Researcher: The site on this target, an S23 ribosomal protein from Bacteroidota, mixes aromatic and aliphatic side chains with charged ones on a largely helical surface. A binder has to cover the greasy parts without stranding charges away from water. We begin with a 94-residue minibinder.

The target sequence is: MRDYKKYKVWELGHKISSMIYKLTSVFPKEEIYSLTSQMRRASYSIPSNIVEGCGRETDQEFKRYLTITRGSATELEYFLFLVKDLGIINQNDFDKVNENVNRVKRCLNNLINKI

The starting binder is: MSRLERLAREVRRKVREVRGFKDDSNNEAEDAIIRALLRFVRFAREFVKKLKSKNPKRFERQKKITLKVLKDAEKFLLRKLRRRAEARRRRRRR

A model of the two together, with the target as the first chain:
């Protein structure tokens, strides 16, 4: 079994989860709490699926969880565009988080290709 | 461009990307992308339905347009997943 803490992609996913928690903590509660919930779920799914994949016995299973992780990163990206377009977050906050999401996607592609 | 117009435009763009995925592909990453977009579109439909505006005339017209884009996207994505699942079944029988 693999040690998830040794993977850059897990570290980036963990960082994204922290950034999303902080970002969404200032969202207006009454109208958009469901956005907060969805964004937090998508964000912590990134490190969680990497950890789950590291606990699997085969490279094929590990790749499957990395593929699922790519889906979670893509879903978070969709929500980031939504909250930016709705004016809930500004361009600077979007850019900071989305840059890290793109780094995760690149790391996932590289890792999947190496396996 | 209004915020709802941008949302509709982005959804159309993402759907066009998914249209390019072959139905007979066994690419799990493509399936993950389709499912992520579907979850987003379903959420966005419900979220947009609840939006209100001080100046309702123009806003309500664009809201209707955006909801139609989201509804059509949802129908397409469900059909796309169904067709890809059917293609996988045919391959397994061979």

Modeller: None of these binders has been made or assayed, so every structure and binding effect is a prediction. At the start, the binder's first helix lies against target Tyr78, Leu82 and Asp85, while its second runs from Glu75 across Phe79 to Leu35 and Ile32. Each trial modifies the incumbent, the best design so far, and is compared with it.

Researcher: Does Leu7Phe/Leu37Gln impair binding to the target?

Modeller: No, predicted binding improves greatly, and both substitutions are carried forward. In the first helix, Leu7 touches target Leu82, whereas the broader Phe7 also reaches Asp85. In the second, Gln37 keeps the packing that Leu37 has on target Tyr78 and adds a hydrogen bond to it, which suits a ring bearing a hydroxyl. Binder Lys14 also gains contact with target Phe81. This trial cannot divide the credit between the substitutions.

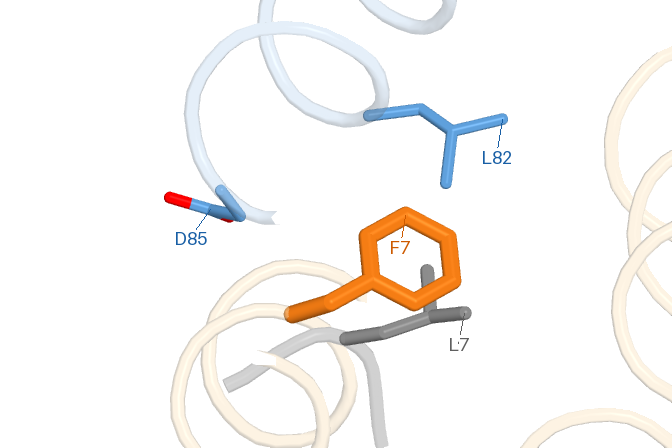
Leu7Phe beside target Leu82 and Asp85, with the old side chain in gray, the new one in orange and target residues in blue. Throughout, dashed lines are the polar contacts of just the one model drawn; the description keeps to bonds found in a majority of the models.

Researcher: How does Phe43Ile rank against the incumbent?

Modeller: Far below it in predicted binding. Phe43, in the second helix, spans target Ser34, Leu35, Gln38 and Phe79. Isoleucine loses Ser34, and contacts elsewhere go too: binder Glu10 with target Phe81, Ile33 with Arg70, and Ala36 with Thr74. A flat ring probably seats the helix here in a way that a shorter, branched group cannot.

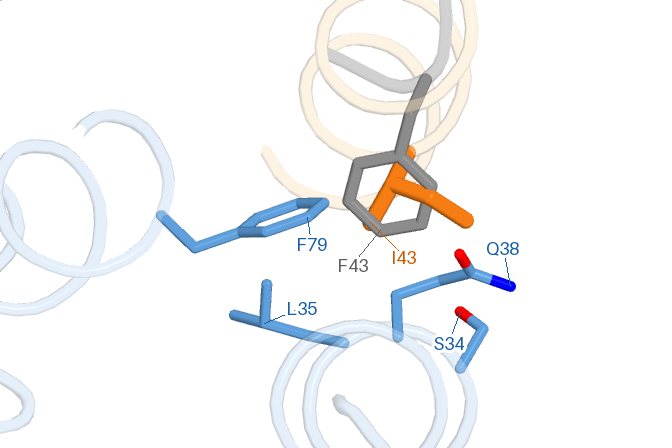
Phe43Ile with target Ser34, Leu35, Gln38 and Phe79.

Researcher: With Ala36Gly, is the complex more or less stable?

Modeller: Much less stable, by prediction. The methyl of Ala36 nestles against target Gly71, Thr74 and Glu75, while glycine only grazes Gly71 and Glu75. Binder Arg39 gains packing on Glu75, but that does not compensate. Removing the methyl likely leaves a gap, and glycine also tends to loosen a helix.

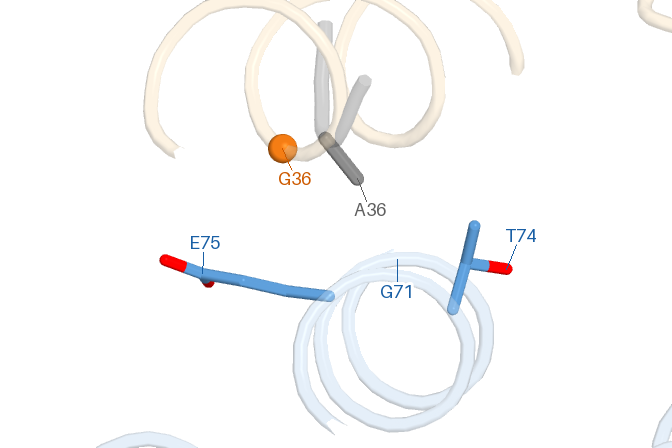
Ala36Gly with target Gly71, Thr74 and Glu75.

Researcher: Tell me whether Phe40Val improves affinity.

Modeller: No, predicted affinity drops. Phe40, in the second helix, rests on target Tyr78, Phe79 and Leu82, and valine trades Leu82 for Glu75. Binder Phe7 and Val41 move into contact with Tyr78, but Gln37 loses its hydrogen bond to that residue. The lost bond may contribute, as may valine's branching next to the backbone, which fits helices poorly.

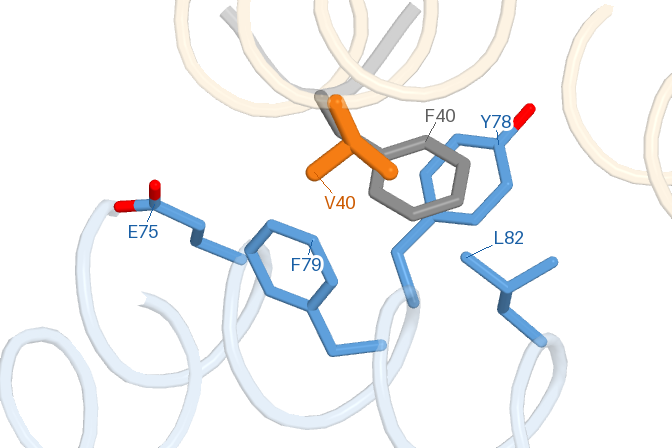
Phe40Val with target Glu75, Tyr78, Phe79 and Leu82.

Researcher: Does Glu10Val impair binding?

Modeller: Yes, the predicted loss is large. At this first-helix position, both side chains lie against target Phe81, so the changes are farther off. Binder Arg3 loses a hydrogen bond to the backbone of target Leu86, and Ala36 leaves Thr74 and Glu75, while Ala29 and Ala32 pick up Thr67 and Ile68, respectively. That suggests the binder shifts to a poorer seat, though the local contact does not show why.

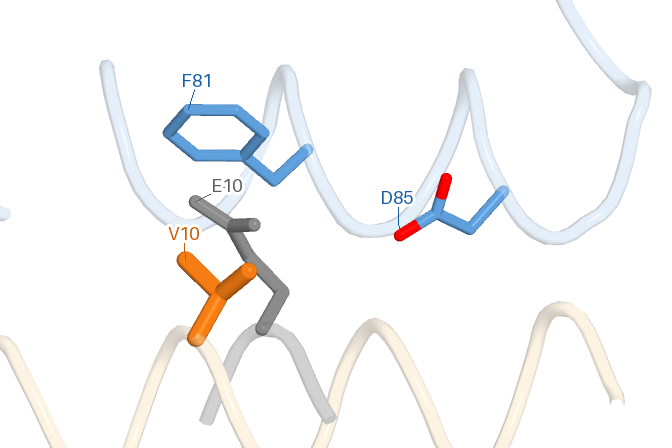
Glu10Val with target Phe81 and Asp85.

Researcher: Where does Phe40Tyr rank against the incumbent?

Modeller: Far below it, according to the prediction. Tyrosine touches the same target residues, Tyr78, Phe79 and Leu82, but binder Arg6 loses its packing on Asp85, and Ala36 on Thr74. The added hydroxyl may be hard to accommodate among these mostly nonpolar neighbours, nudging the binder away.

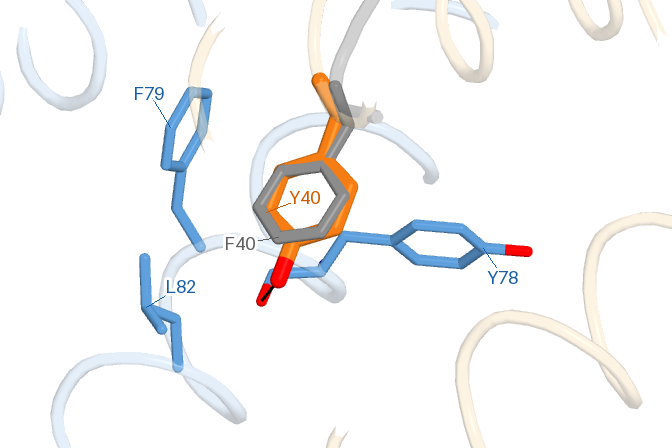
Phe40Tyr with target Tyr78, Phe79 and Leu82.

Researcher: Would Glu10Met make the complex more or less stable?

Modeller: Less stable in the model. Methionine keeps the contact with target Phe81. Binder Glu30 gains a salt bridge to target Arg70 and Ala32 meets Ile68, yet Ala36 again comes off Thr74 and Glu75. Since both nonpolar replacements do this, I infer that the polar glutamate helps keep the binder in register.

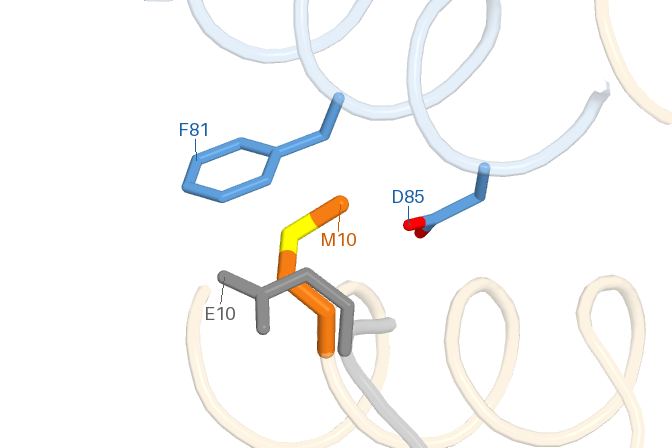
Glu10Met with target Phe81 and Asp85.

Researcher: Does affinity improve with Phe7Leu?

Modeller: No, predicted affinity falls sharply. The incumbent's ring lies on target Leu82 and Asp85, and with leucine restored there is no reliable bound arrangement to inspect. Because Gln37 is still present, this isolates Phe7 as important, presumably for its broad packing surface. What Gln37 adds remains unsettled.

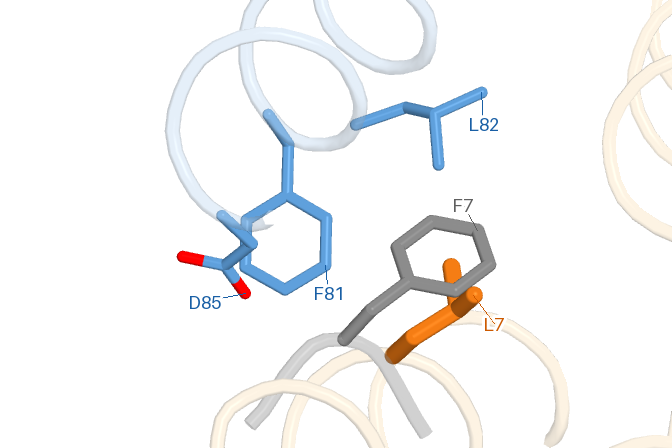
Phe7Leu with target Phe81, Leu82 and Asp85.

Researcher: Is binding impaired by Ala29Val?

Modeller: No, it is predicted to improve, and Val29 joins the incumbent. Near the start of the second helix, Ala29 only brushes target Thr67 and Ile112. Valine packs properly against Ile112, so its extra methyl groups probably close a gap beside that nonpolar side chain.

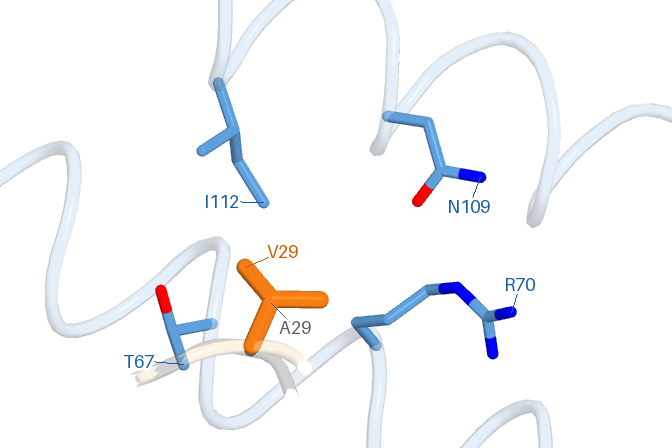
Ala29Val with target Thr67, Arg70, Asn109 and Ile112.

Researcher: How should Ala32Gly/Phe43Leu be ranked?

Modeller: Far below the incumbent in predicted binding. Beforehand, Ala32 rests on target Thr67 and Phe43 covers Ser34, Leu35, Gln38 and Phe79. Afterwards, the binder cannot be placed with confidence. Both substitutions trim packing surface from the second helix, and either or both could be responsible.

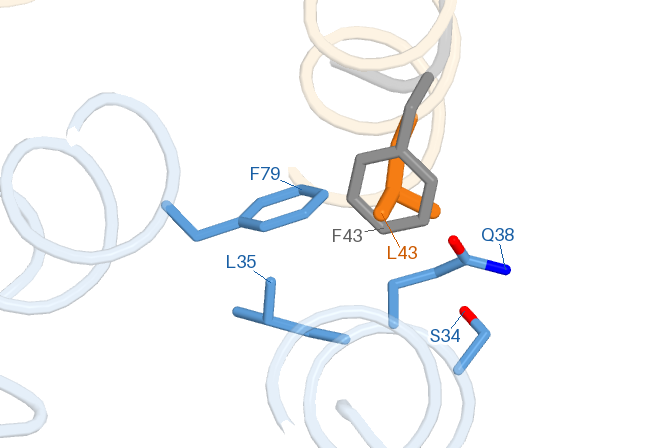
Phe43Leu with target Ser34, Leu35, Gln38 and Phe79.

Researcher: If Arg3Val/Ala36Phe goes in, is the complex more or less stable?

Modeller: It is computed to be much less stable, with no trustworthy docking. Arg3, in the opening loop, makes only glancing contact with target Asp85, Leu86 and Gly87. Ala36 sits close against Gly71, Thr74 and Glu75, where a phenyl ring would plausibly collide with the target helix. Crowding is my suspicion, but the two substitutions are not separated.

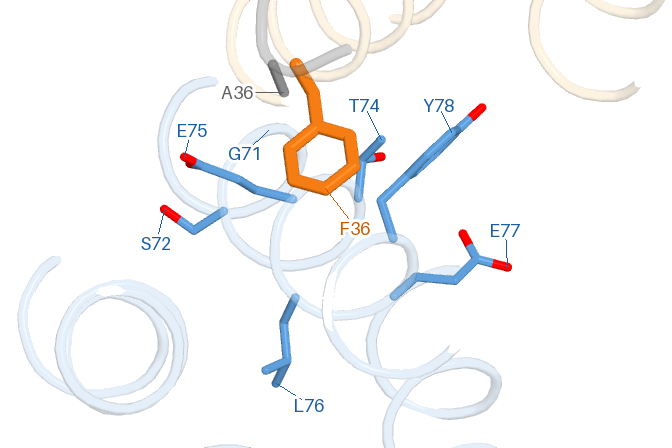
Ala36Phe laid onto the earlier design's pose, with target Gly71, Thr74, Glu75 and Tyr78 among the residues drawn.

Researcher: Tell me whether Lys14Phe improves affinity.

Modeller: No, predicted affinity drops steeply. Lys14, in the first helix, lies along target Tyr78 and Phe81, while the variant has no well-defined position on the target. Lysine can lay its flexible carbon chain against rings and keep its charged tip in water, which a rigid phenyl group may be unable to mimic.

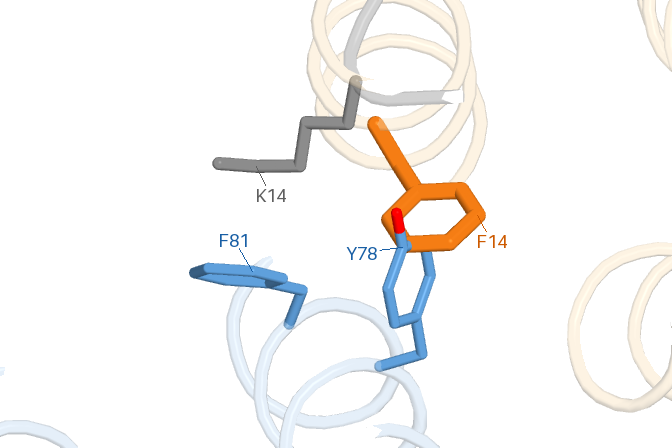
Lys14Phe laid onto the earlier design's pose, with target Tyr78 and Phe81.

Researcher: Does Phe40Ala impair binding?

Modeller: No, predicted binding improves, and Ala40 is carried forward. Alanine keeps target Tyr78 and Phe79 and exchanges Leu82 for Glu75. Binder Phe7 now reaches Tyr78, and Arg6 makes a backbone hydrogen bond with target Asp85, although it nears the like-charged Lys84 and binder Lys14 leaves Phe81.

Valine touches the same target residues yet fares worse, so the contacts at position 40 alone cannot explain this. Alanine is smaller, favors helices and preserves Gln37's hydrogen bond, so it may let the surfaces settle together better. The valine trial also lacks Val29, making the comparison imperfect.

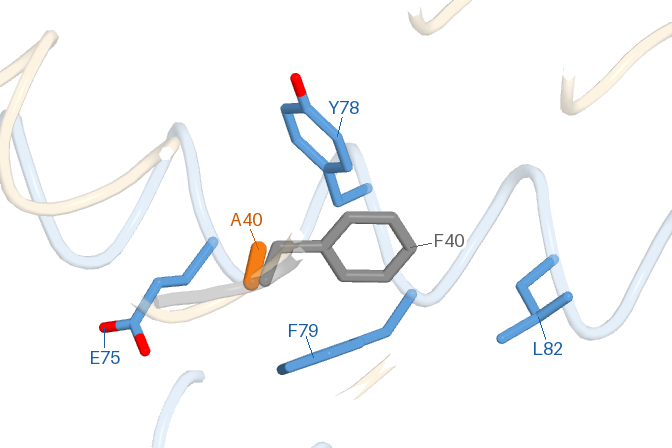
Phe40Ala with target Glu75, Tyr78, Phe79 and Leu82.

Researcher: Where does Lys14Phe/Lys22Pro stand against the incumbent?

Modeller: Far below it in predicted binding. Lys14 now packs on target Glu77 and Tyr78 and forms a salt bridge with Glu77, despite the nearby positive charge of target Lys105. Lys22, in the loop between the helices, has no consistent contact. The variant yields no dependable bound structure. Phenylalanine cannot form that salt bridge, but proline might also distort the loop.

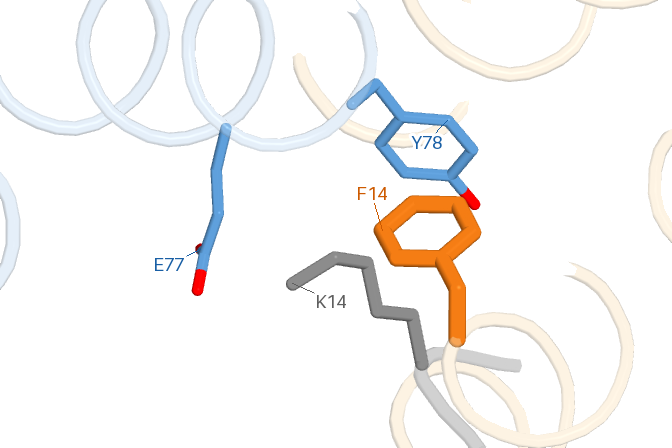
Lys14Phe laid onto the earlier design's pose, with target Glu77 and Tyr78.

Researcher: Is the complex more or less stable with Val29Leu?

Modeller: About equally stable, as predicted, so Val29 stays. Leucine keeps target Ile112 and extends to Arg70 and Asn109. Touching those polar neighbours seems to add little once Ile112 is covered.

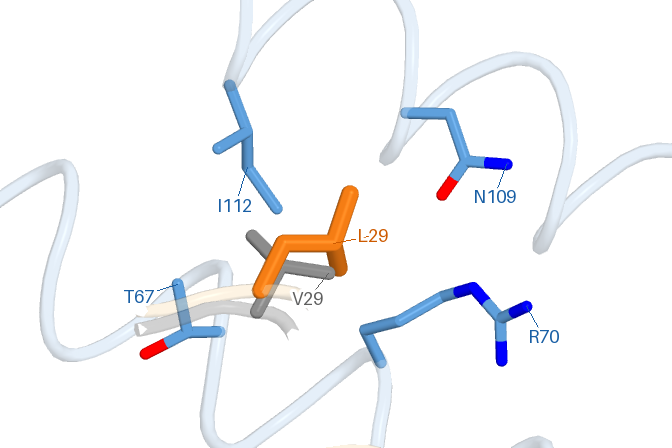
Val29Leu with target Thr67, Arg70, Asn109 and Ile112.

Researcher: Does Lys14Phe alone improve the affinity of this incumbent?

Modeller: No, predicted affinity is far lower. The incumbent has lysine against target Tyr78 and paired with Glu77, whereas the variant's placement is again uncertain. Proline at position 22 is therefore not needed for the loss. Phenylalanine also fares badly before that salt bridge appears, so lysine's flexibility and polar tip probably matter beyond this one charge pair.

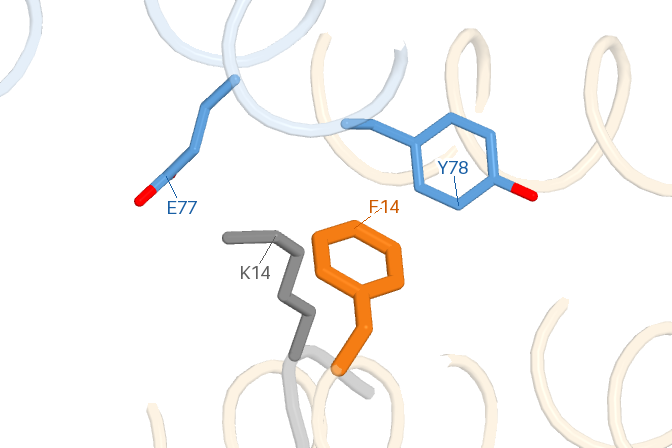
Lys14Phe with target Glu77 and Tyr78.

Researcher: Which design is best overall?

Modeller: The one carrying Leu7Phe/Ala29Val/Leu37Gln/Phe40Ala. It is predicted to bind far better than the start, with a confidently modelled interface.

Its sequence is: MSRLERFAREVRRKVREVRGFKDDSNNEVEDAIIRAQLRAVRFAREFVKKLKSKNPKRFERQKKITLKVLKDAEKFLLRKLRRRAEARRRRRRR

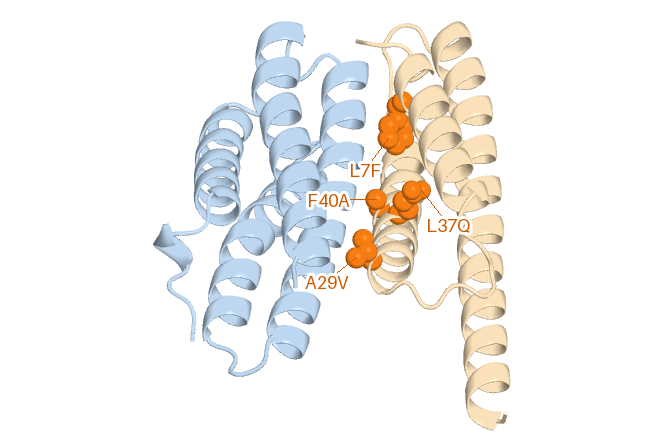
The whole final complex, with the target pale blue, the binder pale orange and the side chains that differ from the start as orange spheres.

Researcher: What does this target want from a binder?

Modeller: The predictions favor phenylalanine at binder position 7, over target Tyr78, Phe81, Leu82 and Asp85, and at position 43, over Ser34, Leu35, Gln38 and Phe79. Along the second helix they favor alanine at 36, against target Gly71 and Thr74, and at 40, against Glu75, Tyr78 and Phe79. Position 29 suits valine or leucine reaching target Ile112.

They also favor long polar side chains beside the target's rings, with binder Glu10 on Phe81 and Lys14 on Tyr78 and Glu77. Binder Gln37 hydrogen bonds to Tyr78, Arg39 pairs with Glu75, and Phe47 covers Ile32, Leu35, Leu82 and Leu86, though none of these is varied alone.

The predictions disfavor aliphatic replacements for the rings at 7 and 43, glycine and probably bulk at 36, valine or tyrosine at 40, and the nonpolar replacements tried at 10 and 14. A nearby aromatic group on this target is not reason enough to make the binder greasier.